Client: The target is bacterial methylated-DNA--protein-cysteine methyltransferase: MACARQLKEYFDGTRRHFDLPLGPRGTEFQLRVWEALTQIPYGQTRSYRDIALAIGKPTAVRAVGAANGRNPLPIVVPCHRVIGSDGSLTGFAGGLEAKTRLLQLEGSLI

The starting antibody Fv, numbered sequentially along each chain, is: VH: QVQLQESGPGLVKPSETLSLTCTVSGGSISSSTYYYGWIRQPPGKGLEWIGSIFDGVSPNYNPSLKSRVTISVDTSKNQFSLKMNSMTAADTAVYYCAREEIRTDVLSLREPGEIELYWGQGTLVTVSS VL: QSALTQPPSVSGAPGQRVAISCTGSSADILGRNNVHWYQQLPRTAPKLLIYGNDKRPSGVPDRFSGSQSGTSASLVITGLQPEDEADYFCQSLDRSTFSPVFGTGTKVTVL

Backbone model:
Amino acid sequence: MACARQLKEYFDGTRRHFDLPLGPRGTEFQLRVWEALTQIPYGQTRSYRDIALAIGKPTAVRAVGAANGRNPLPIVVPCHRVIGSDGSLTGFAGGLEAKTRLLQLEGSLI
Amino acid sequence: QVQLQESGPGLVKPSETLSLTCTVSGGSISSSTYYYGWIRQPPGKGLEWIGSIFDGVSPNYNPSLKSRVTISVDTSKNQFSLKMNSMTAADTAVYYCAREEIRTDVLSLREPGEIELYWGQGTLVTVSS
Amino acid sequence: QSALTQPPSVSGAPGQRVAISCTGSSADILGRNNVHWYQQLPRTAPKLLIYGNDKRPSGVPDRFSGSQSGTSASLVITGLQPEDEADYFCQSLDRSTFSPVFGTGTKVTVL
């Protein structure tokens, strides 16, 4: 569970990194995906393929997408920073509109 | 090198709908993600963001224009479009398409990628009766 | 009126330093958001010059630099060159509308 203070600081623009004890529950595969998400820097994006490669499961792109969408700690675990390599991978944690807003807050140009 | 080109009418009558298409050529690297957007500039004036759409996600529009703007993407044609209803003389401007590219082909998740923004040449749209 | 205000013009001789300010009407416009800068040569599209307050895209000379403090940002050009004569626009995010907003623009004249 994210601390309300750090989330407020994130939305105020004064925090770019979270310092919270995280203990989400899930399968071993889900936990590996969510840990990889935490490595994506503020204002950056990665593809689902990038995540699959990083966890050593290069053929598991769709499963990575499913795990990304089941992220129990959106924003703190930045699932909004993971983007499909084609337009068919949509609708992950927090909804599509929220994802766009979060990316714009993090410095998208248009 | 990536190139963007606007196409569409240069003259639109008041109350009619503007329809512009932007064609993207030159391709990008396979690990990139894109925002597709439209910006306009009235003659001799500054820039106004119209809206953008992110890679299959809901579009985001300038609130002052939202009621009459639609942006769409056709990835099979490497194109994206602007429709703007109910044009008035105040909408006379140069219309630019743009694509923001965030490179994601880094070897490590933690390494920052470059962000690039490509613009079309712009097309003048005059609204006149 | 404008959410981001810039001086209408600045000038300098070749080799000199010029600075262009960009001031937000509130912290929700500039202060809590990154600032980006664009160069627009006559009769051309704008070109990204600085993003994320101080980062230069590949191909932008290091004589261009940006900074942000409080509700103000600055673009600095050192070693001013004749080809730097252009219009310059800052950009930030209006947090209340999630809309990119552009500054009023500054014409740089090289004397």
């Amino acid at each position: 569970m994210a601390c309300a203070r750090q989330l407020k600081e994130y939305f105020d623009g004064t925090r770019r990194h979270f310092d919270l004890p995280l203990g989400p529950r899930g399968t071993e595969f889900q936990l590996r995906v969510w840990e990889a998400l935490t490595q994506i820097p503020y204002g950056q994006t990665r593809s689902y393929r990038d995540i699959a490669l990083a966890i050593g499961k290069p053929t598991a792109v769709r499963a990575v997408g499913a795990a990304n969408g089941r992220n129990p700690l959106p924003i703190v675990v930045p699932c909004h920073r993971v983007i499909g390599s084609d337009g068919s991978l949509t609708g992950f944690a927090g909804g599509l509109e929220a994802k766009t807003r979060l990316l714009q807050l993090e410095g998208s140009l248009i | 090198q990536v190139q963007l080109q606007e196409s569409g009418p240069g003259l639109v009558k008041p109350s009619e709908t503007l329809s512009l298409t932007c064609t993207v050529s030159g391709g990008s690297i396979s690990s990139s993600t894109y925002y597709y957007g439209w910006i306009r500039q009235p003659p001799g004036k500054g820039l106004e963001w119209i809206g953008s759409i992110f890679d299959g996600v809901s579009p985001n529009y300038n609130p002052s224009l939202k009621s009459r703007v639609t942006i769409s993407v056709d990835t099979s044609k490497n194109q994206f479009s602007l429709k703007m209803n109910s044009m008035t003389a105040a909408d006379t401007a140069v219309y630019y398409c743009a694509r923001e590219e965030i490179r994601t082909d880094v070897l490590s998740l933690r390494e920052p990628g470059e962000i690039e923004l490509y613009w079309g040449q712009g097309t003048l749209v005059t609204v006149s009766s | 009126q404008s959410a981001l205000t810039q001086p209408p013009s600045v000038s300098g001789a070749p080799g000199q330093r010029v600075a262009i300010s960009c001031t937000g009407s509130s912290a929700d416009i500039l202060g809590r958001n990154n600032v980006h800068w664009y160069q627009q040569l006559p009769r051309t599209a704008p070109k990204l010059l600085i993003y994320g307050n101080d980062k230069r895209p590949s191909g932008v000379p290091d004589r261009f630099s940006g900074s942000q403090s409080g509700t103000s940002a600055s673009l600095v050009i050192t070693g001013l060159q004749p080809e730097d004569e252009a219009d310059y626009f800052c950009q930030s995010l209006d947090r209340s509308t999630f809309s990119p907003v552009f500054g009023t623009g500054t014409k740089v004249t090289v004397l």

Consultant: All structures and binding effects here are computed, not measured.

Client: The first candidate changes G to M at VH position 37 and S to M at VH position 52. VH G37 grazes target I110, whose backbone hydrogen-bonds to VH S52. Is it predicted to bind more strongly?

Consultant: Yes, much more strongly, so it becomes the parent sequence. Both methionines only brush target I110, and VH M52 also grazes target Q104. The pose shifts, bringing VH Y35 against target T100 and L109, which may matter more than either methionine's own contacts.

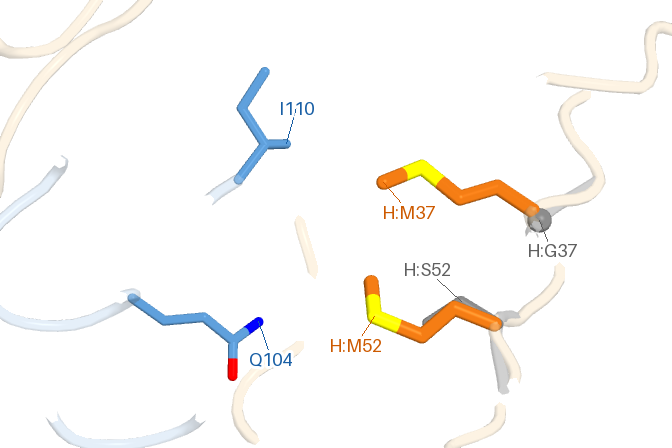
VH G to M at 37 and S to M at 52 near target Q104 and I110, overlaid on the new pose, with old side chains gray, new ones orange and target residues blue. These views use one predicted model apiece and draw its polar contacts as dashes; the description keeps to bonds found in a majority of the models.

Client: VH T33 contacts target S88, and VH P112 contacts target Q44. Does T to W at position 33, with P to R at 112, disrupt association?

Consultant: Yes, predicted association weakens. VH R112 forms a salt bridge with target D50, but VH W33 only skims target G87 and L89. The bulky ring may fit poorly against this loop.

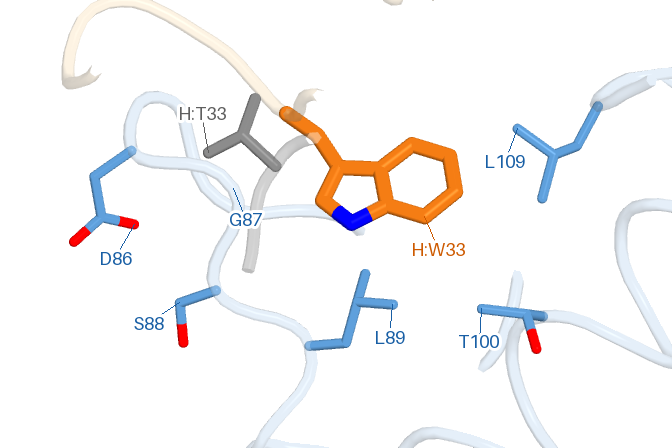
VH T to W at 33, near target G87, S88 and L89.

Client: In VH, S to F at position 32 and R to Y at 110: good idea or bad? VH S32 grazes target S88 and L89; the VH R110 backbone hydrogen-bonds to target R46.

Consultant: Bad; modelled binding drops. VH F32 still makes little contact, while VH Y110 keeps the backbone bond and adds packing against target D50 and A54. These contacts don't explain the decline.

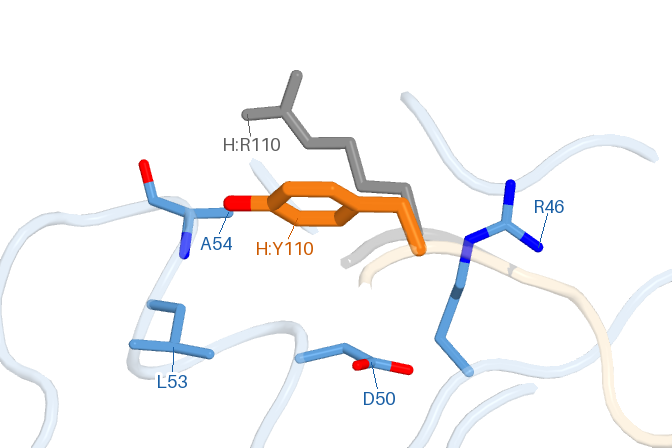
VH R to Y at 110, near target R46, D50 and A54.

Client: Predict the outcome of T to V at VH position 33, beside target S88, with R to L at VL position 95. That arginine hydrogen-bonds to target F11's backbone and rests against target L105.

Consultant: Complex formation is predicted to be strongly disfavoured. VH V33 meets target I83 and G87; VL L95 keeps the packing but loses the hydrogen bond. Removing either polar group could be costly in this pose.

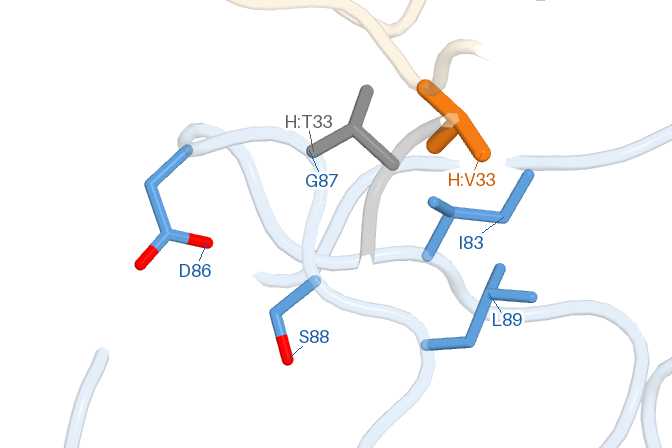
VH T to V at 33, near target I83, G87 and S88.

Client: VH T104 touches target I83 and hydrogen-bonds to target S85's backbone. Does T to N there, with R to D at VL position 95, next to target F11 and L105, make association less stable?

Consultant: Yes, far less stable in the predictions. VH N104 makes only glancing contacts, and VL D95 has no lasting partner. Both positions lose their hold, which probably explains the drop.

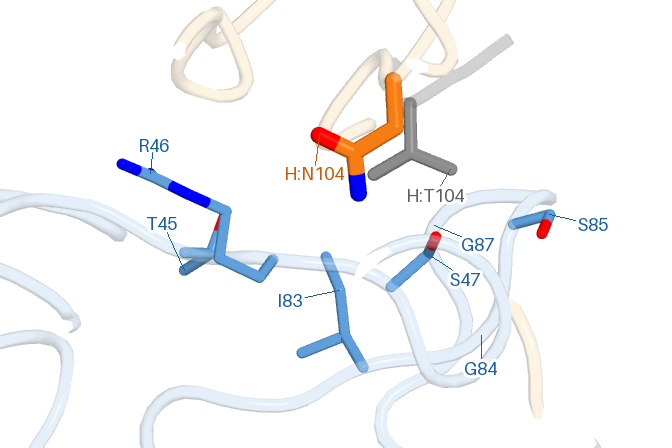
VH T to N at 104, near target R46, I83 and S85.

Client: Is T to L at VH position 33, with P to I at VH position 112, predicted to strengthen binding? The originals touch target S88 and Q44, respectively.

Consultant: No, predicted binding is much weaker. No reliable pose emerges, so contacts offer no explanation.

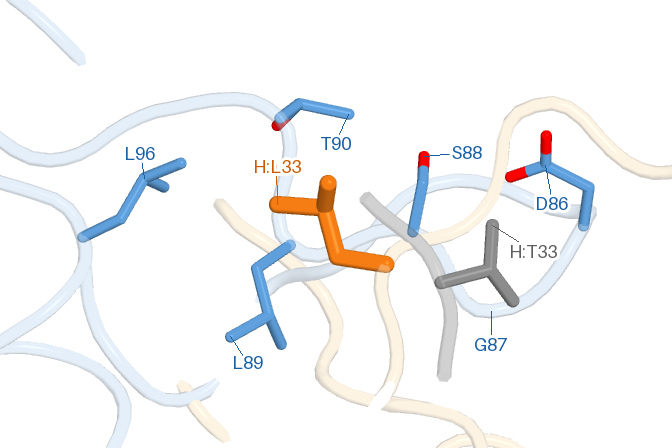
VH T to L at 33, overlaid on the parent's pose near target G87 and S88.

Client: Take Y to W at VH position 35, P to E at VH 112, G to N at VL 31 and R to L at VL 95. In order, the originals contact target T100 and L109; Q44; G13, faintly; and F11 and L105. Is association disrupted?

Consultant: No, predicted association improves, and this becomes the parent sequence. In a shifted pose, VH W35 lies against target T100 and L109 without tyrosine's hydrogen bond, and VH E112 reaches target P41 and Q44. VL N31 hydrogen-bonds to target L105's backbone, and VL L95 touches target D12. The broader ring and new amide bond plausibly help, though no change is isolated.

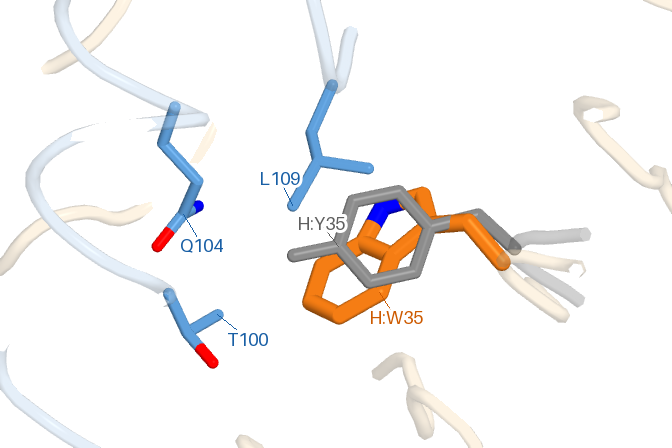
VH Y to W at 35, overlaid on the new pose near target T100, Q104 and L109.

Client: In VL, L to T at position 95 and F to A at 98: good idea or bad? VL L95 touches target D12, and VL F98 lies against target R101 and Q104.

Consultant: Bad; expected binding falls sharply. VL T95 makes no persistent contact, and VL A98 keeps target R101 but loses both packing and a backbone hydrogen bond with target Q104. The smaller side chains probably leave this helix poorly covered.

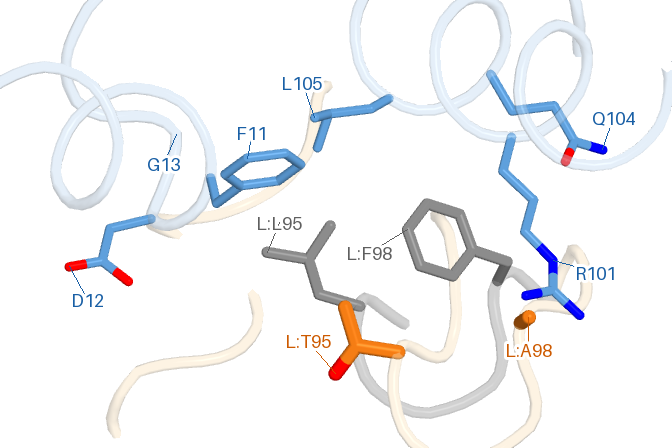
VL L to T at 95 and F to A at 98, near target D12, R101 and Q104.

Client: Predict the outcome of S to R at VH position 31 and M back to S at VH position 52. VH S31 has no stable contact, and VH M52 grazes target Q104.

Consultant: Complex formation is predicted to be favoured, so both changes enter the parent sequence. VH R31 rests against target D86, VH S52 has no regular partner, and VH W35 gains a hydrogen bond to target I110's backbone. Arginine may suit the acidic neighbour, and methionine at VH 52 appears dispensable.

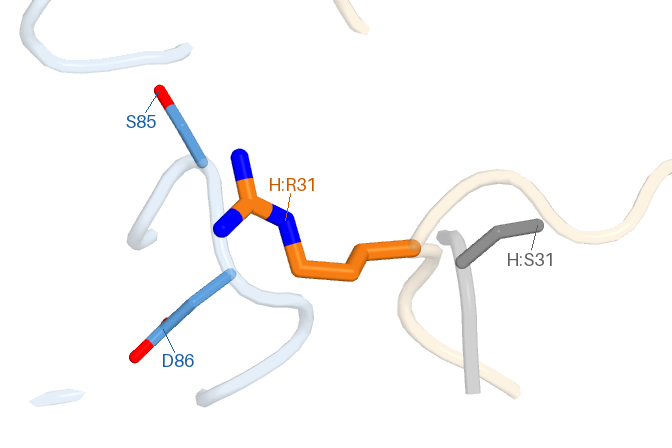
VH S to R at 31, near target S85 and D86.

Client: VH E100 contacts target L109 and I110, hydrogen-bonding to the latter's backbone; VH E112 touches target P41 and Q44. Does E to L at position 100, with E to P at 112, destabilize association?

Consultant: Yes, computed stability falls greatly. The pose shifts, VH L100 retains only packing with target I110, and VH P112 only target Q44. Leucine's side chain cannot hydrogen-bond, which likely contributes.

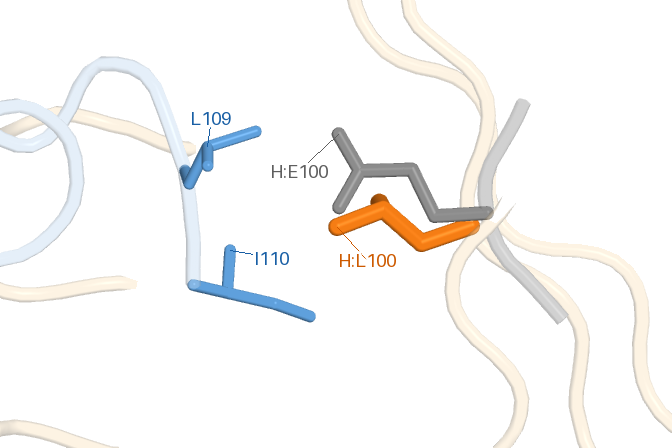
VH E to L at 100, overlaid on the new pose near target L109 and I110.

Client: VH F54 nestles against target L89, T100 and L109; VL L95 touches target D12 and L105. Is F to E at VH position 54, with L to F at VL position 95, predicted to bind more strongly?

Consultant: No, far more weakly, and without a dependable pose. Putting a charge against a largely hydrophobic patch is a plausible cause.

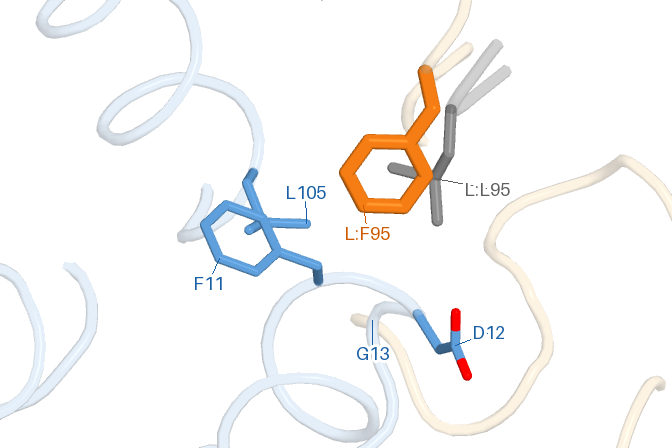
VL L to F at 95, overlaid on the parent's pose near target D12 and L105.

Client: This candidate changes I to R at VH position 102, R to Y at VH 110, E to Y at VH 112 and L to H at VL 30. In order, the originals touch target T45, I83 and L109; Q39; P41 and Q44; and, faintly, D12. Is association disrupted?

Consultant: Yes, severely, according to the predictions. VH R102 trades its packing for hydrogen bonds to the backbone of target G43 and G107. VH Y112 keeps the same partners, while VH Y110 and VL H30 make marginal contact. Losing isoleucine's hydrophobic fit may be the main cost.

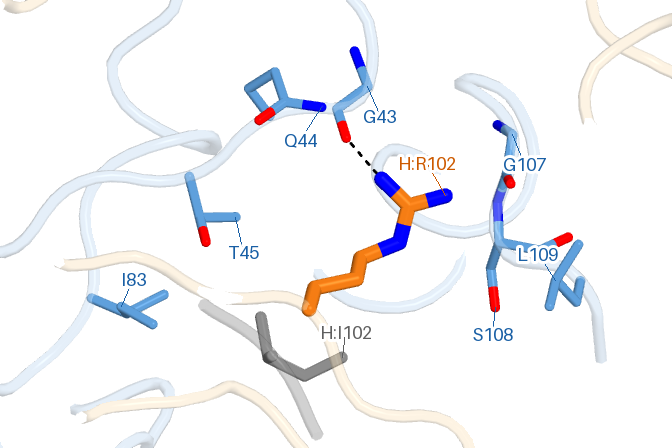
VH I to R at 102, near target G43, I83, G107 and L109.

Client: In VL, N to Y at position 33 and Q to F at 91: good idea or bad? VL N33 hydrogen-bonds with target G13, R15 and R16; VL Q91 brushes target I110.

Consultant: Bad; predicted affinity plunges, and the pose is uncertain. Tyrosine probably cannot reproduce the compact asparagine's bonding network, though the phenylalanine may also hurt.

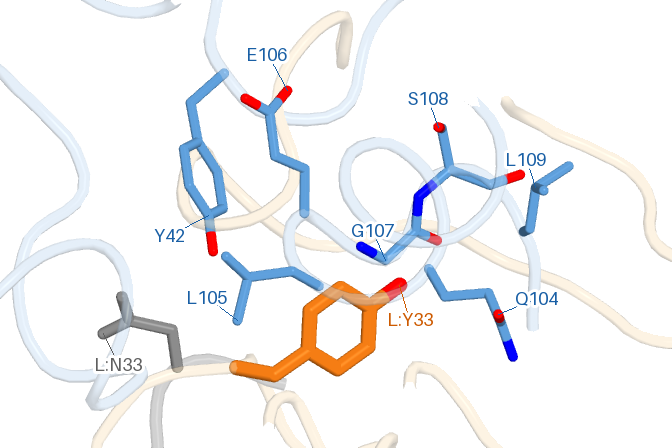
VL N to Y at 33, overlaid on the parent's pose near target Y42 and E106.

Client: Predict the outcome of these VH changes: F to L at position 54, D to Q at 105, E to L at 112 and L to Q at 117. In order, the originals contact target L89, T100 and L109; D50; P41 and Q44; and I110.

Consultant: Complex formation is predicted to be disfavoured. The pose shifts, VH L54 and Q117 scarcely reach the target, and VH L112 moves onto target R46. VH Q105 removes a like-charge pairing with target D50 but loses the backbone hydrogen bond to it. Looser hydrophobic packing may outweigh any charge relief.

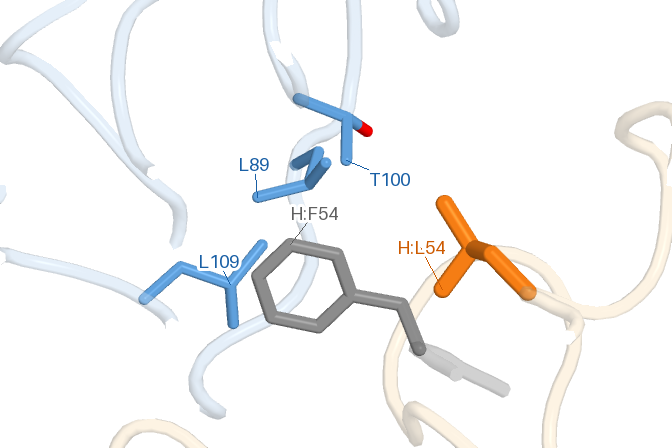
VH F to L at 54, near target L89, T100 and L109.

Client: Consider R to N at VH position 110 plus, in VL, R to Y at 32, G to A at 52 and L to F at 95. In order, the originals contact target Q39; G13 and T14; R16; and D12 and L105. Is association less stable?

Consultant: Yes, modelled stability declines. VH N110 only skims the target, and VL Y32 and A52 lose backbone hydrogen bonds to target G13 and R16, respectively. Those losses probably outweigh the new packing of VL Y32 and F95 against target G13.

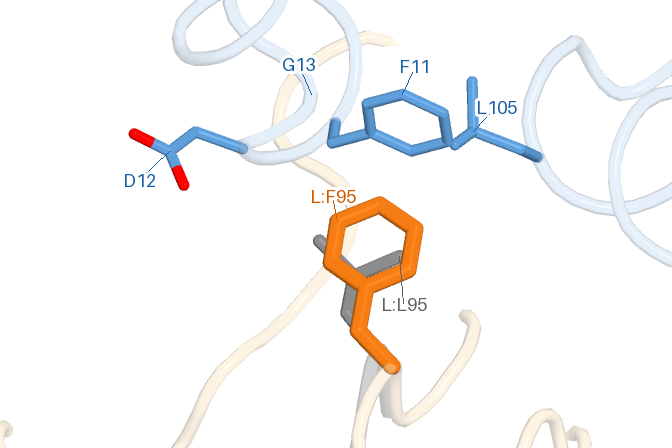
VL L to F at 95, near target D12, G13 and L105.

Client: Which candidate is best overall?

Consultant: The one carrying VH R31, W35, M37 and E112 with VL N31 and L95, predicted to bind far better than the start: VH: QVQLQESGPGLVKPSETLSLTCTVSGGSISRSTYWYMWIRQPPGKGLEWIGSIFDGVSPNYNPSLKSRVTISVDTSKNQFSLKMNSMTAADTAVYYCAREEIRTDVLSLREEGEIELYWGQGTLVTVSS VL: QSALTQPPSVSGAPGQRVAISCTGSSADILNRNNVHWYQQLPRTAPKLLIYGNDKRPSGVPDRFSGSQSGTSASLVITGLQPEDEADYFCQSLDLSTFSPVFGTGTKVTVL

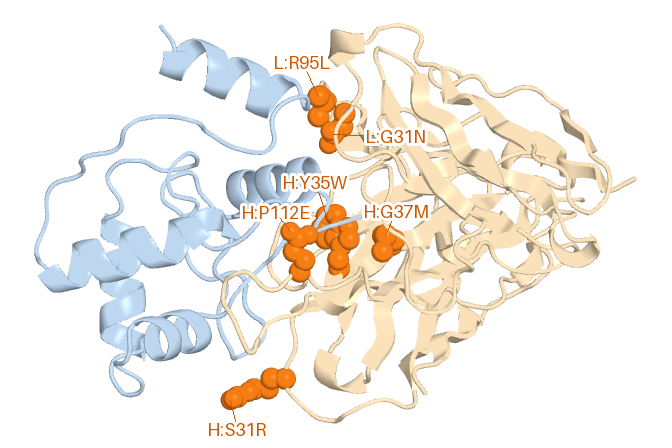
The final complex, with the target pale blue, the binder pale orange and side chains differing from the start as orange spheres.

Client: What does this target want from a binder?

Consultant: The predictions favour hydrophobic packing around target L109 from VH W35, F54 and I102, with VH E100 hydrogen-bonding to target I110's backbone. VL L95 and F98 supply sizeable nonpolar side chains along the target helix from R101 to L105, while VH L109 covers the patch around target I51. Compact amides at VL 31 and 33 bond to target backbone, and arginine at VH 31 appears to suit target D86.

Avoid charging or shrinking the hydrophobic contacts, or sacrificing the backbone bonds around target G13 and R16. Keep threonine at VH 33, since every candidate replacing it fares worse. Because the changes come in groups, each single-position preference remains an inference.